Researcher: The target is a DUF3299 domain-containing protein from Cytophagales.

Target sequence: MRVVLILFAWLLQSPFQGWETLSRLELVSGFDDFLGEETEVPVFSEELKGFEGEIVTIEGYVIPLQTSREGDFFVLSRFPYNNCFFCGNAGPETVAEIYTKDKVATEDSRVRVTGRLELNANDPLHLFFILSEARVTPLD

Starting minibinder: MSEELREYVERLEKRFGFTYDPEKKVFRTPQGYIILDFREHTDEKIYEYLRINHNVLLFFKKNPDLAKKIHERLEKQ

Backbone model:
């Protein structure tokens, strides 16, 4: 009985660890359809893909898109604006699209976001990480 | 500007309709919004970033409100 309980405990998956889990992607040699030439392309790890469709929580900085054509989404950044992806200082694994009906605080505020994780490897019109039906809680 | 970066940027400009200002090290959208501010980067690092992340230009093209917000933030600096 003890041996069986110990073995089942070892089969438990590690919890989702926010941006650390999201950063579990690799660059591989591949062909870039937009450039028409060989380059490095991102591939999500099997660990990260195991969280697709799950309710996850991440924290970060709001980059406001309140005037977008689709409404109701904003970009969450792991880093403050001056060090973020959109300023050329970080990679695409550091930002997420957040779809929520919650009202979002002003720019540069930190928030906690809980939503359903979607992974996007192939559609250049969207970021790599999307949280849908998200709830947003201010931090600080 | 290095020749390698110049040739690569010209391909991106043709493909996505953006313009690159090598003196200020910024990309501009077709609407004139300044995005992607590389002022603190060498040409080598800019080239490497764009090879991996050129899809950011398409994202700005499809989300002009984001480009406008980024532009407004950059002008305040």
């Amino acid at each position: 009985m003890r041996v069986v309980l110990i073995l089942f405990a070892w089969l438990l998956q590690s919890p989702f660890q926010g941006w650390e889990t999201l950063s579990r992607l690799e660059l591989v040699s591949g062909f870039d359809d937009f450039l028409g030439e060989e380059t490095e392309v991102p591939v999500f790890s099997e660990e990260l893909k195991g969280f697709e469709g799950e309710i996850v929580t991440i924290e970060g900085y709001v980059i406001p898109l309140q005037t977008s054509r689709e409404g109701d989404f904003f970009v969450l950044s792991r880093f403050p604006y001056n060090n973020c992806f959109f300023c050329g200082n970080a990679g695409p694994e550091t930002v997420a699209e957040i779809y929520t009906k919650d009202k979002v605080a002003t720019e540069d505020s930190r928030v906690r976001v809980t939503g359903r994780l979607e992974l996007n490897a192939n559609d250049p019109l969207h970021l790599f990480f999307i949280l849908s039906e998200a709830r947003v809680t201010p931090l600080d | 500007m290095s020749e390698e970066l110049r040739e690569y940027v010209e391909r991106l400009e043709k493909r996505f309709g953006f313009t690159y200002d090598p003196e200020k090290k910024v990309f501009r959208t077709p609407q004139g919004y300044i995005i992607l501010d590389f002022r603190e980067h060498t040409d080598e690092k800019i080239y490497e970033y764009l090879r991996i992340n050129h899809n950011v230009l398409l994202f700005f093209k499809k989300n002009p409100d984001l480009a406008k917000k980024i532009h407004e933030r950059l002008e305040k600096q």

All structures and binding changes here are computed predictions, not measurements.

What does Lys69→Val do in the binder's third helix?

Modeller: It improves predicted binding. Lysine only grazes the target's Pro64, whereas valine packs against it, which suggests that a compact nonpolar group suits the proline ring. The binder's Ile70 loses a backbone hydrogen bond to target Tyr81, but this mutant becomes the baseline, the design to beat.

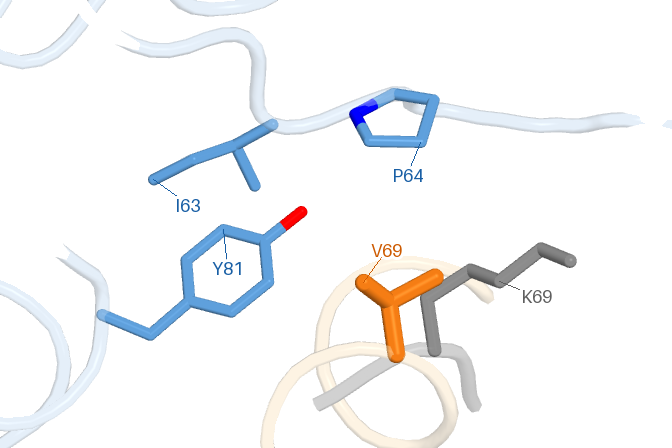
Lys69→Val, with the old side chain gray, the new one orange, and target Ile63, Pro64 and Tyr81 blue. In every panel, a dashed line is a polar contact in that particular model; the discussion ignores those that don't recur across predictions.

Researcher: What about Phe60→Ile, in the second helix?

Modeller: Predicted binding is essentially unchanged. Either side chain rests against target Phe86, so a branched hydrophobic residue appears able to stand in for the ring here. The baseline keeps phenylalanine.

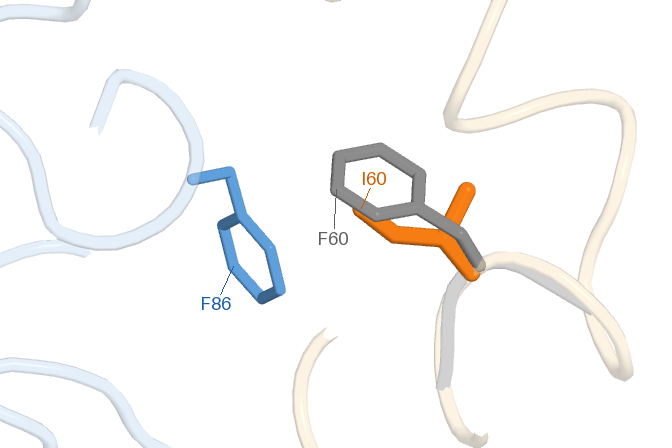
Phe60→Ile beside target Phe86.

Researcher: And Leu66→Met, in the third helix?

Modeller: Predicted binding is sharply reduced. Leucine nestles against target Leu65 and Phe86. Methionine is also hydrophobic, but longer and more flexible, so shape may matter. The mutant cannot be placed reliably on the target, leaving its contacts unknown.

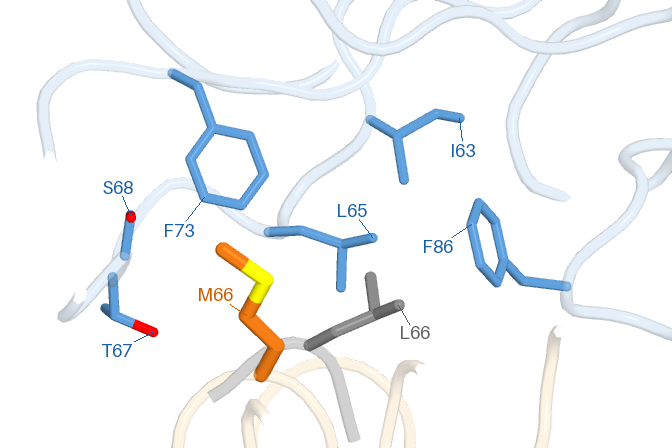
Leu66→Met among target Ile63, Leu65, Phe73 and Phe86.

Researcher: How does Asp37→Met fare in the third strand?

Modeller: Predicted binding improves, and the swap joins the baseline. This position's backbone hydrogen bond moves from the backbone of target Cys87 to that of Phe86, while the binder's Leu36 and His41 gain packing against target Phe85 and Gly88, respectively. Removing the charge may help the strand settle against this largely nonpolar loop.

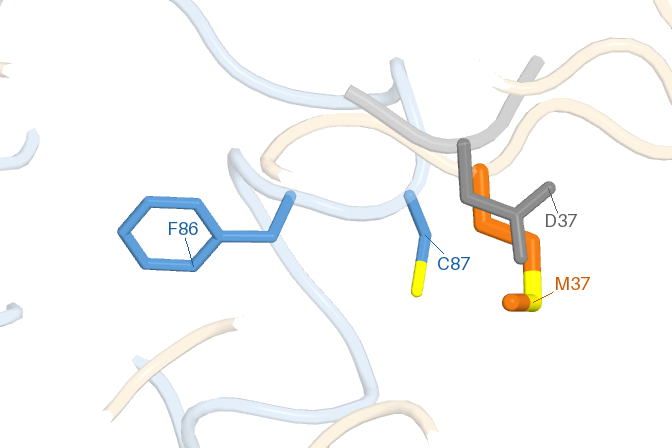
Asp37→Met with target Phe86 and Cys87.

Researcher: What happens next door with Leu36→Met?

Modeller: That reduces predicted binding. Leucine touches both Phe85 and Phe86 of the target, while methionine keeps only Phe85. The binder's Tyr49 also loses its hold on target Phe85, so the cost may extend beyond the swapped residue.

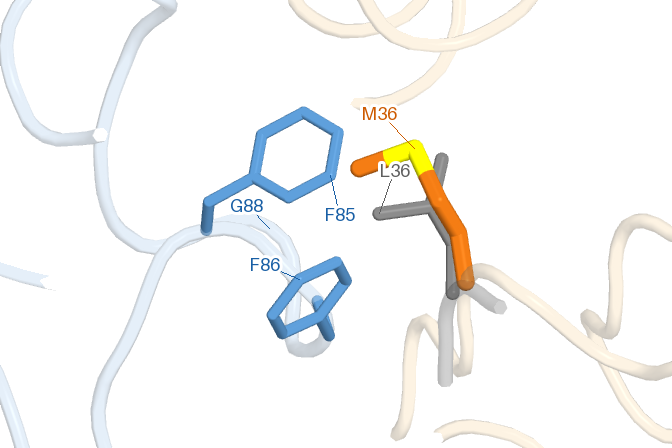
Leu36→Met near target Phe85, Phe86 and Gly88.

Researcher: What does Phe60→Ile do with Met37 in the binder?

Modeller: On this baseline, predicted binding is reduced. Isoleucine still meets target Phe86, so the local contact doesn't explain it. The cause may be indirect: binder Leu36 loses target Phe85, and binder Tyr49 loses target Ala90.

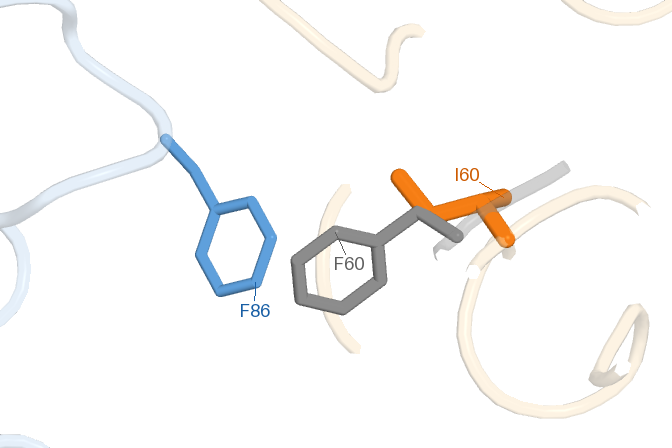
Phe60→Ile next to target Phe86.

Researcher: And Arg11→Tyr + Phe60→Trp, in the first and second helices?

Modeller: Together they greatly reduce predicted binding, and no trustworthy bound arrangement emerges. Tyrosine cannot replace arginine's salt bridge to target Glu37, and tryptophan may be too bulky beside target Phe86. Either swap could be responsible.

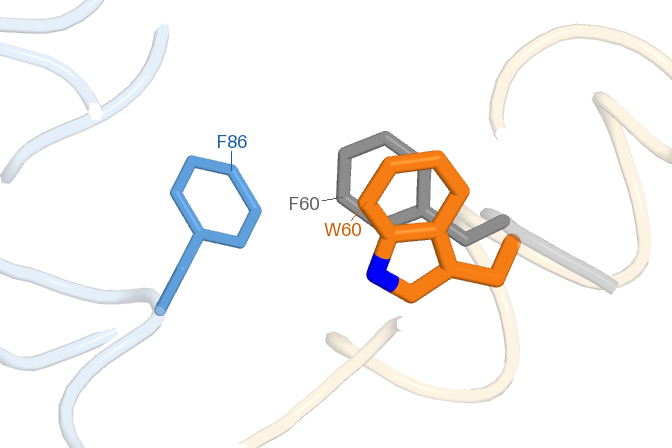
Phe60→Trp laid onto the baseline's pose, beside target Phe86.

Researcher: What comes of Ile52→Tyr, in the second helix?

Modeller: A large reduction in predicted binding. Isoleucine lies against target Leu27 and Glu40, but tyrosine retains only Glu40. The backbone bond between binder Met37 and target Phe86 also disappears. The larger ring probably fits poorly and disturbs how the binder sits.

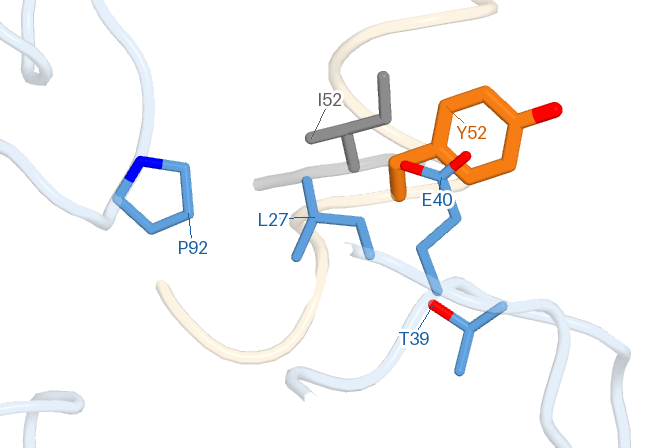
Ile52→Tyr among target Leu27, Thr39, Glu40 and Pro92.

Researcher: How about Leu58→Ala, further along that helix?

Modeller: Predicted binding is strongly reduced. Alanine keeps leucine's contact with target Phe34 and even adds Pro124, so its immediate partners don't account for this. A methyl group buries less surface, which may contribute, as may the lost backbone bond from binder Met37 to target Phe86.

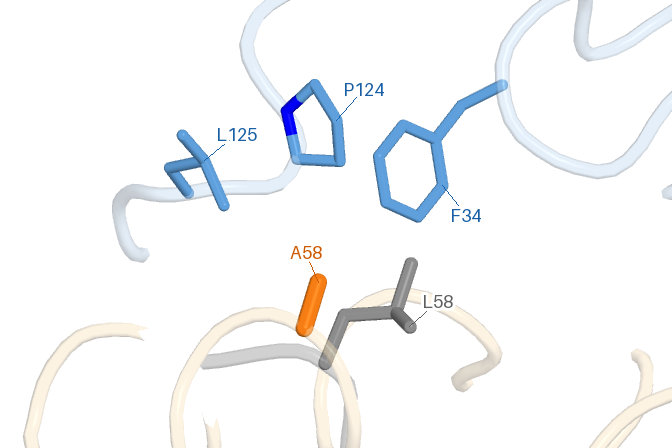
Leu58→Ala with target Phe34, Pro124 and Leu125.

Researcher: What about Arg15→Trp + Asn55→Phe, in the first and second helices?

Modeller: This pair reduces predicted binding severely. In the baseline, Arg15 hydrogen-bonds to the backbone of target Leu35, and Asn55 sits against target Phe128. Large aromatics might crowd these sites, but the mutant's placement is too uncertain to tell, and neither swap can be singled out.

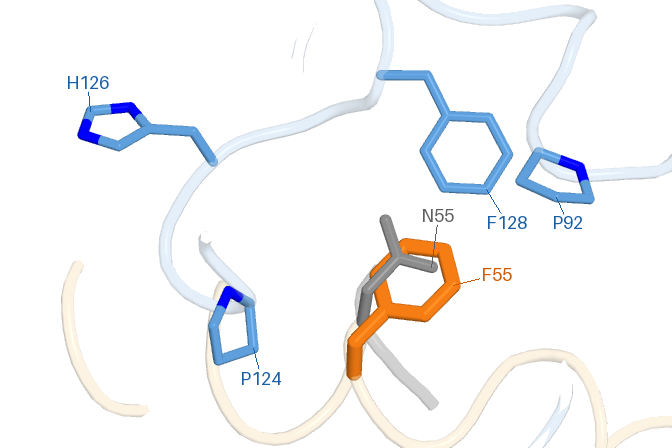
Asn55→Phe near target Pro92, Pro124, His126 and Phe128.

Researcher: And Tyr49→Lys, in the second helix?

Modeller: Predicted binding is much reduced. Tyrosine lies along the target loop at Phe85, Gly88, Asn89 and Ala90, hydrogen-bonding to the backbones of Phe85 and Ala90. Lysine offers just a hydrogen bond to the Gly88 backbone. Lost packing and a charge against this uncharged stretch could both contribute.

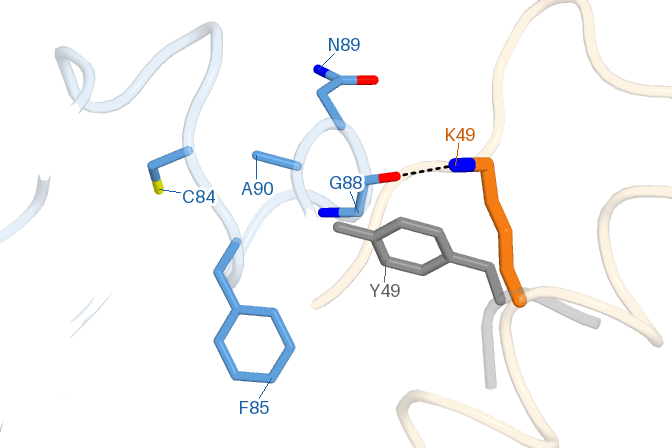
Tyr49→Lys along target Phe85, Gly88, Asn89 and Ala90.

Researcher: What does Phe16→Tyr do in the first helix?

Modeller: It improves predicted binding and is carried forward. Phenylalanine packs against target Phe34 and Leu35, whereas tyrosine hydrogen-bonds to target Glu37. The binder's His54 also gains a bond to that glutamate. The added hydroxyl plausibly helps organize donors around the acidic side chain.

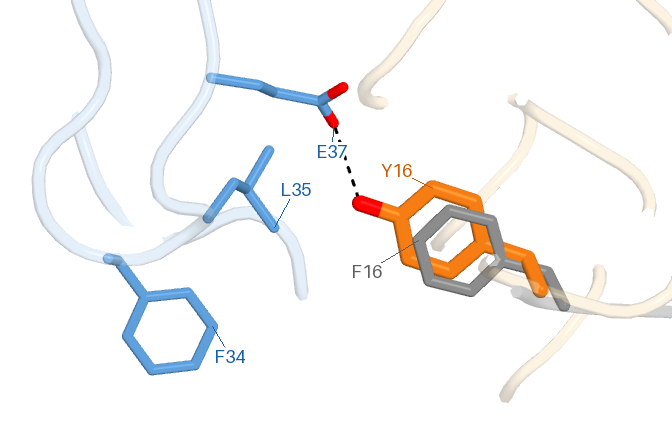
Phe16→Tyr beside target Phe34, Leu35 and Glu37.

Researcher: How does Leu36→Met fare on this baseline?

Modeller: Predicted binding stays about the same, and leucine is retained. Methionine again keeps target Phe85 and gives up Phe86. This time the binder's Tyr49 holds its contacts, which may be why the swap is tolerated.

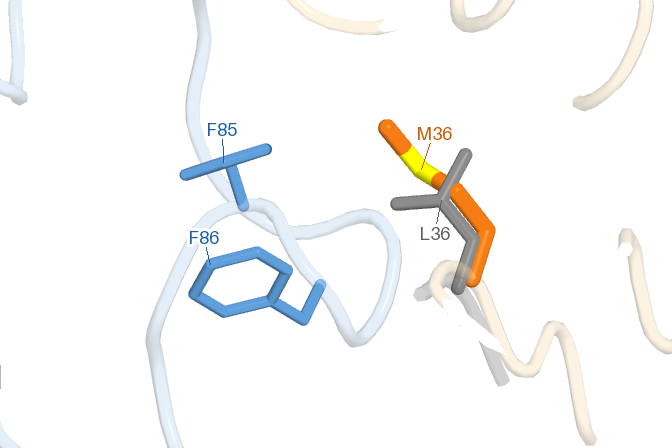
Leu36→Met with target Phe85 and Phe86.

Researcher: And Arg15→His + Lys68→Ile, in the first and third helices?

Modeller: Predicted binding is heavily reduced. Histidine touches target Phe34 and Leu35 but lacks arginine's salt bridge to Glu37 and its bond to the Leu35 backbone. Binder Tyr16 loses its bond to target Glu37 too. Isoleucine, meanwhile, drops lysine's contact with target Gln66. Disruption around the glutamate is a plausible cause, though the swaps cannot be separated.

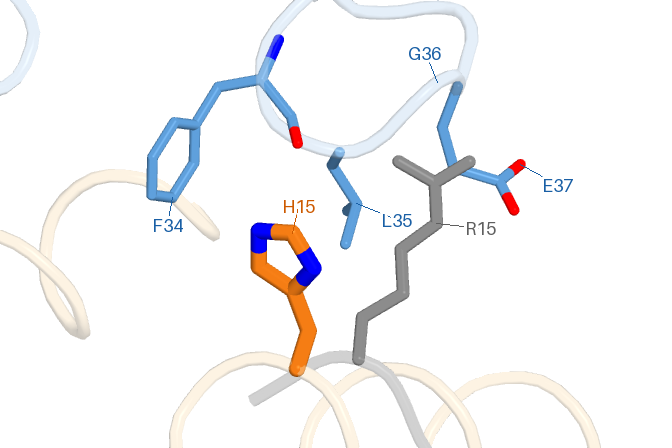
Arg15→His near target Phe34, Leu35, Gly36 and Glu37.

Researcher: What about Tyr49→Gln + Lys62→Asn, both in the second helix?

Modeller: Predicted binding is improved, and both enter the baseline. Of tyrosine's target partners, glutamine keeps only Gly88, and asparagine merely brushes target Leu125, where lysine packs. However, binder Asn53 gains a hydrogen bond to the target's Ala90 backbone and packing against Gly91. A smaller neutral residue at 49 may let it engage the loop, but the credit belongs to the pair.

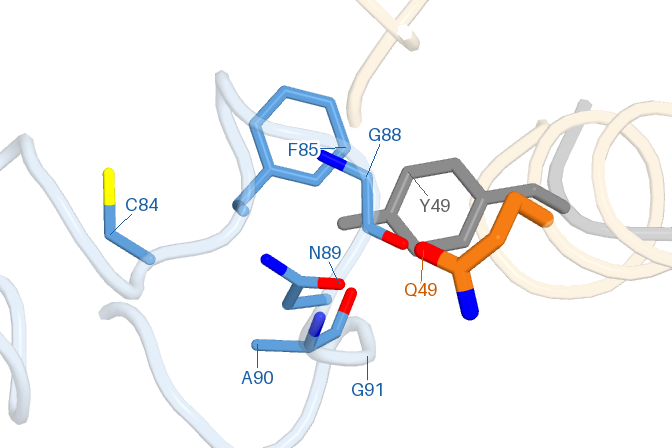
Tyr49→Gln along target Phe85, Gly88, Ala90 and Gly91.

Researcher: How does Arg51→His + Glu72→Leu do, in the second and third helices?

Modeller: It greatly reduces predicted binding. Arginine's salt bridge to target Glu40 gives way to a glancing contact with Glu38. Binder Glu72 hardly reaches target Gln66, and leucine finds no steady partner. The binder also shifts, and its Arg15 and Tyr16 lose their bonds to target Glu37. The lost charge pairing may drive this, although neither swap appears alone.

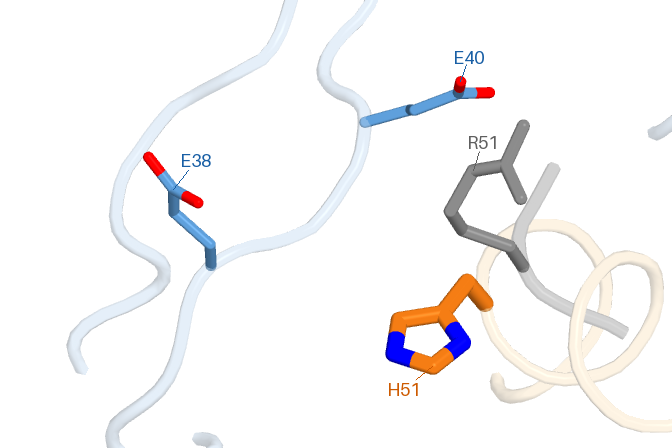
Arg51→His beside target Glu38 and Glu40.

Researcher: What does Phe60→Ile do on the current baseline?

Modeller: It leaves predicted binding practically unchanged. Isoleucine packs against target Phe85 instead of Phe86, and hydrophobic gains and losses elsewhere seem to balance. Phenylalanine stays.

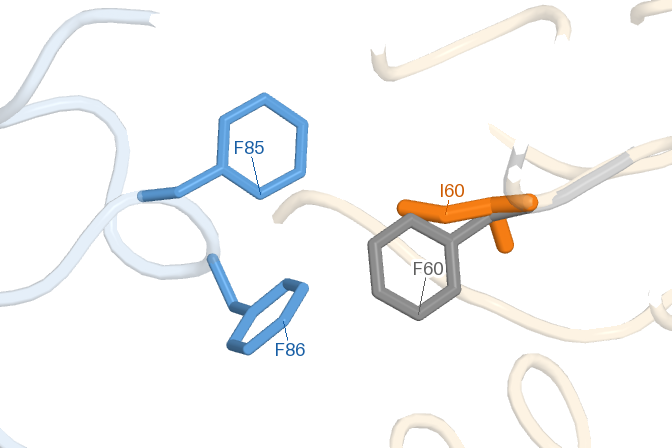
Phe60→Ile with target Phe85 and Phe86.

Researcher: Which design comes out best overall?

Modeller: The one carrying Phe16→Tyr + Asp37→Met + Tyr49→Gln + Lys62→Asn + Lys69→Val. Its predicted binding is greatly improved over the start, and its interface is modelled with confidence.

Final sequence: MSEELREYVERLEKRYGFTYDPEKKVFRTPQGYIILMFREHTDEKIYEQLRINHNVLLFFKNNPDLAKVIHERLEKQ

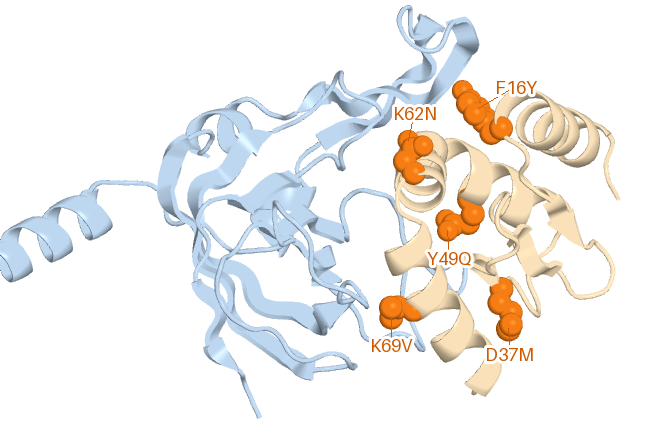
The final complex, with the target pale blue, the binder pale orange, and side chains that differ from the start as orange spheres.

Researcher: So what does this target want from a binder?

Modeller: The predictions favor well-fitted hydrophobic side chains around the target's Phe85 and Phe86, supplied by binder Leu36, Val56, Phe60, Ile70 and Leu74, with uncharged Met37 pairing backbone to backbone. Binder Phe59, Leu66 and Val69 extend the packing toward target Phe73, Ile63 and Pro64, while binder Ile52 and Leu58 cover target Leu27 and Leu35.

At the target's acidic Glu37 and Glu40, they favor positive charges and hydrogen-bond donors: binder Arg11, Arg15, Arg51, Tyr16 and His54. Along the target loop from Gly88 to Gly91, neutral polar residues fit, namely binder Asn53 and Gln49, the latter seen only alongside Asn62.

They argue against lysine at binder position 49, tyrosine at 52, alanine at 58 and methionine at 66. Replacing those arginines looks risky too, though that evidence comes entirely from paired swaps. Methionine at 36 and isoleucine at 60 leave predicted binding unchanged or reduced depending on the baseline, so even a conservative swap needs judging in context.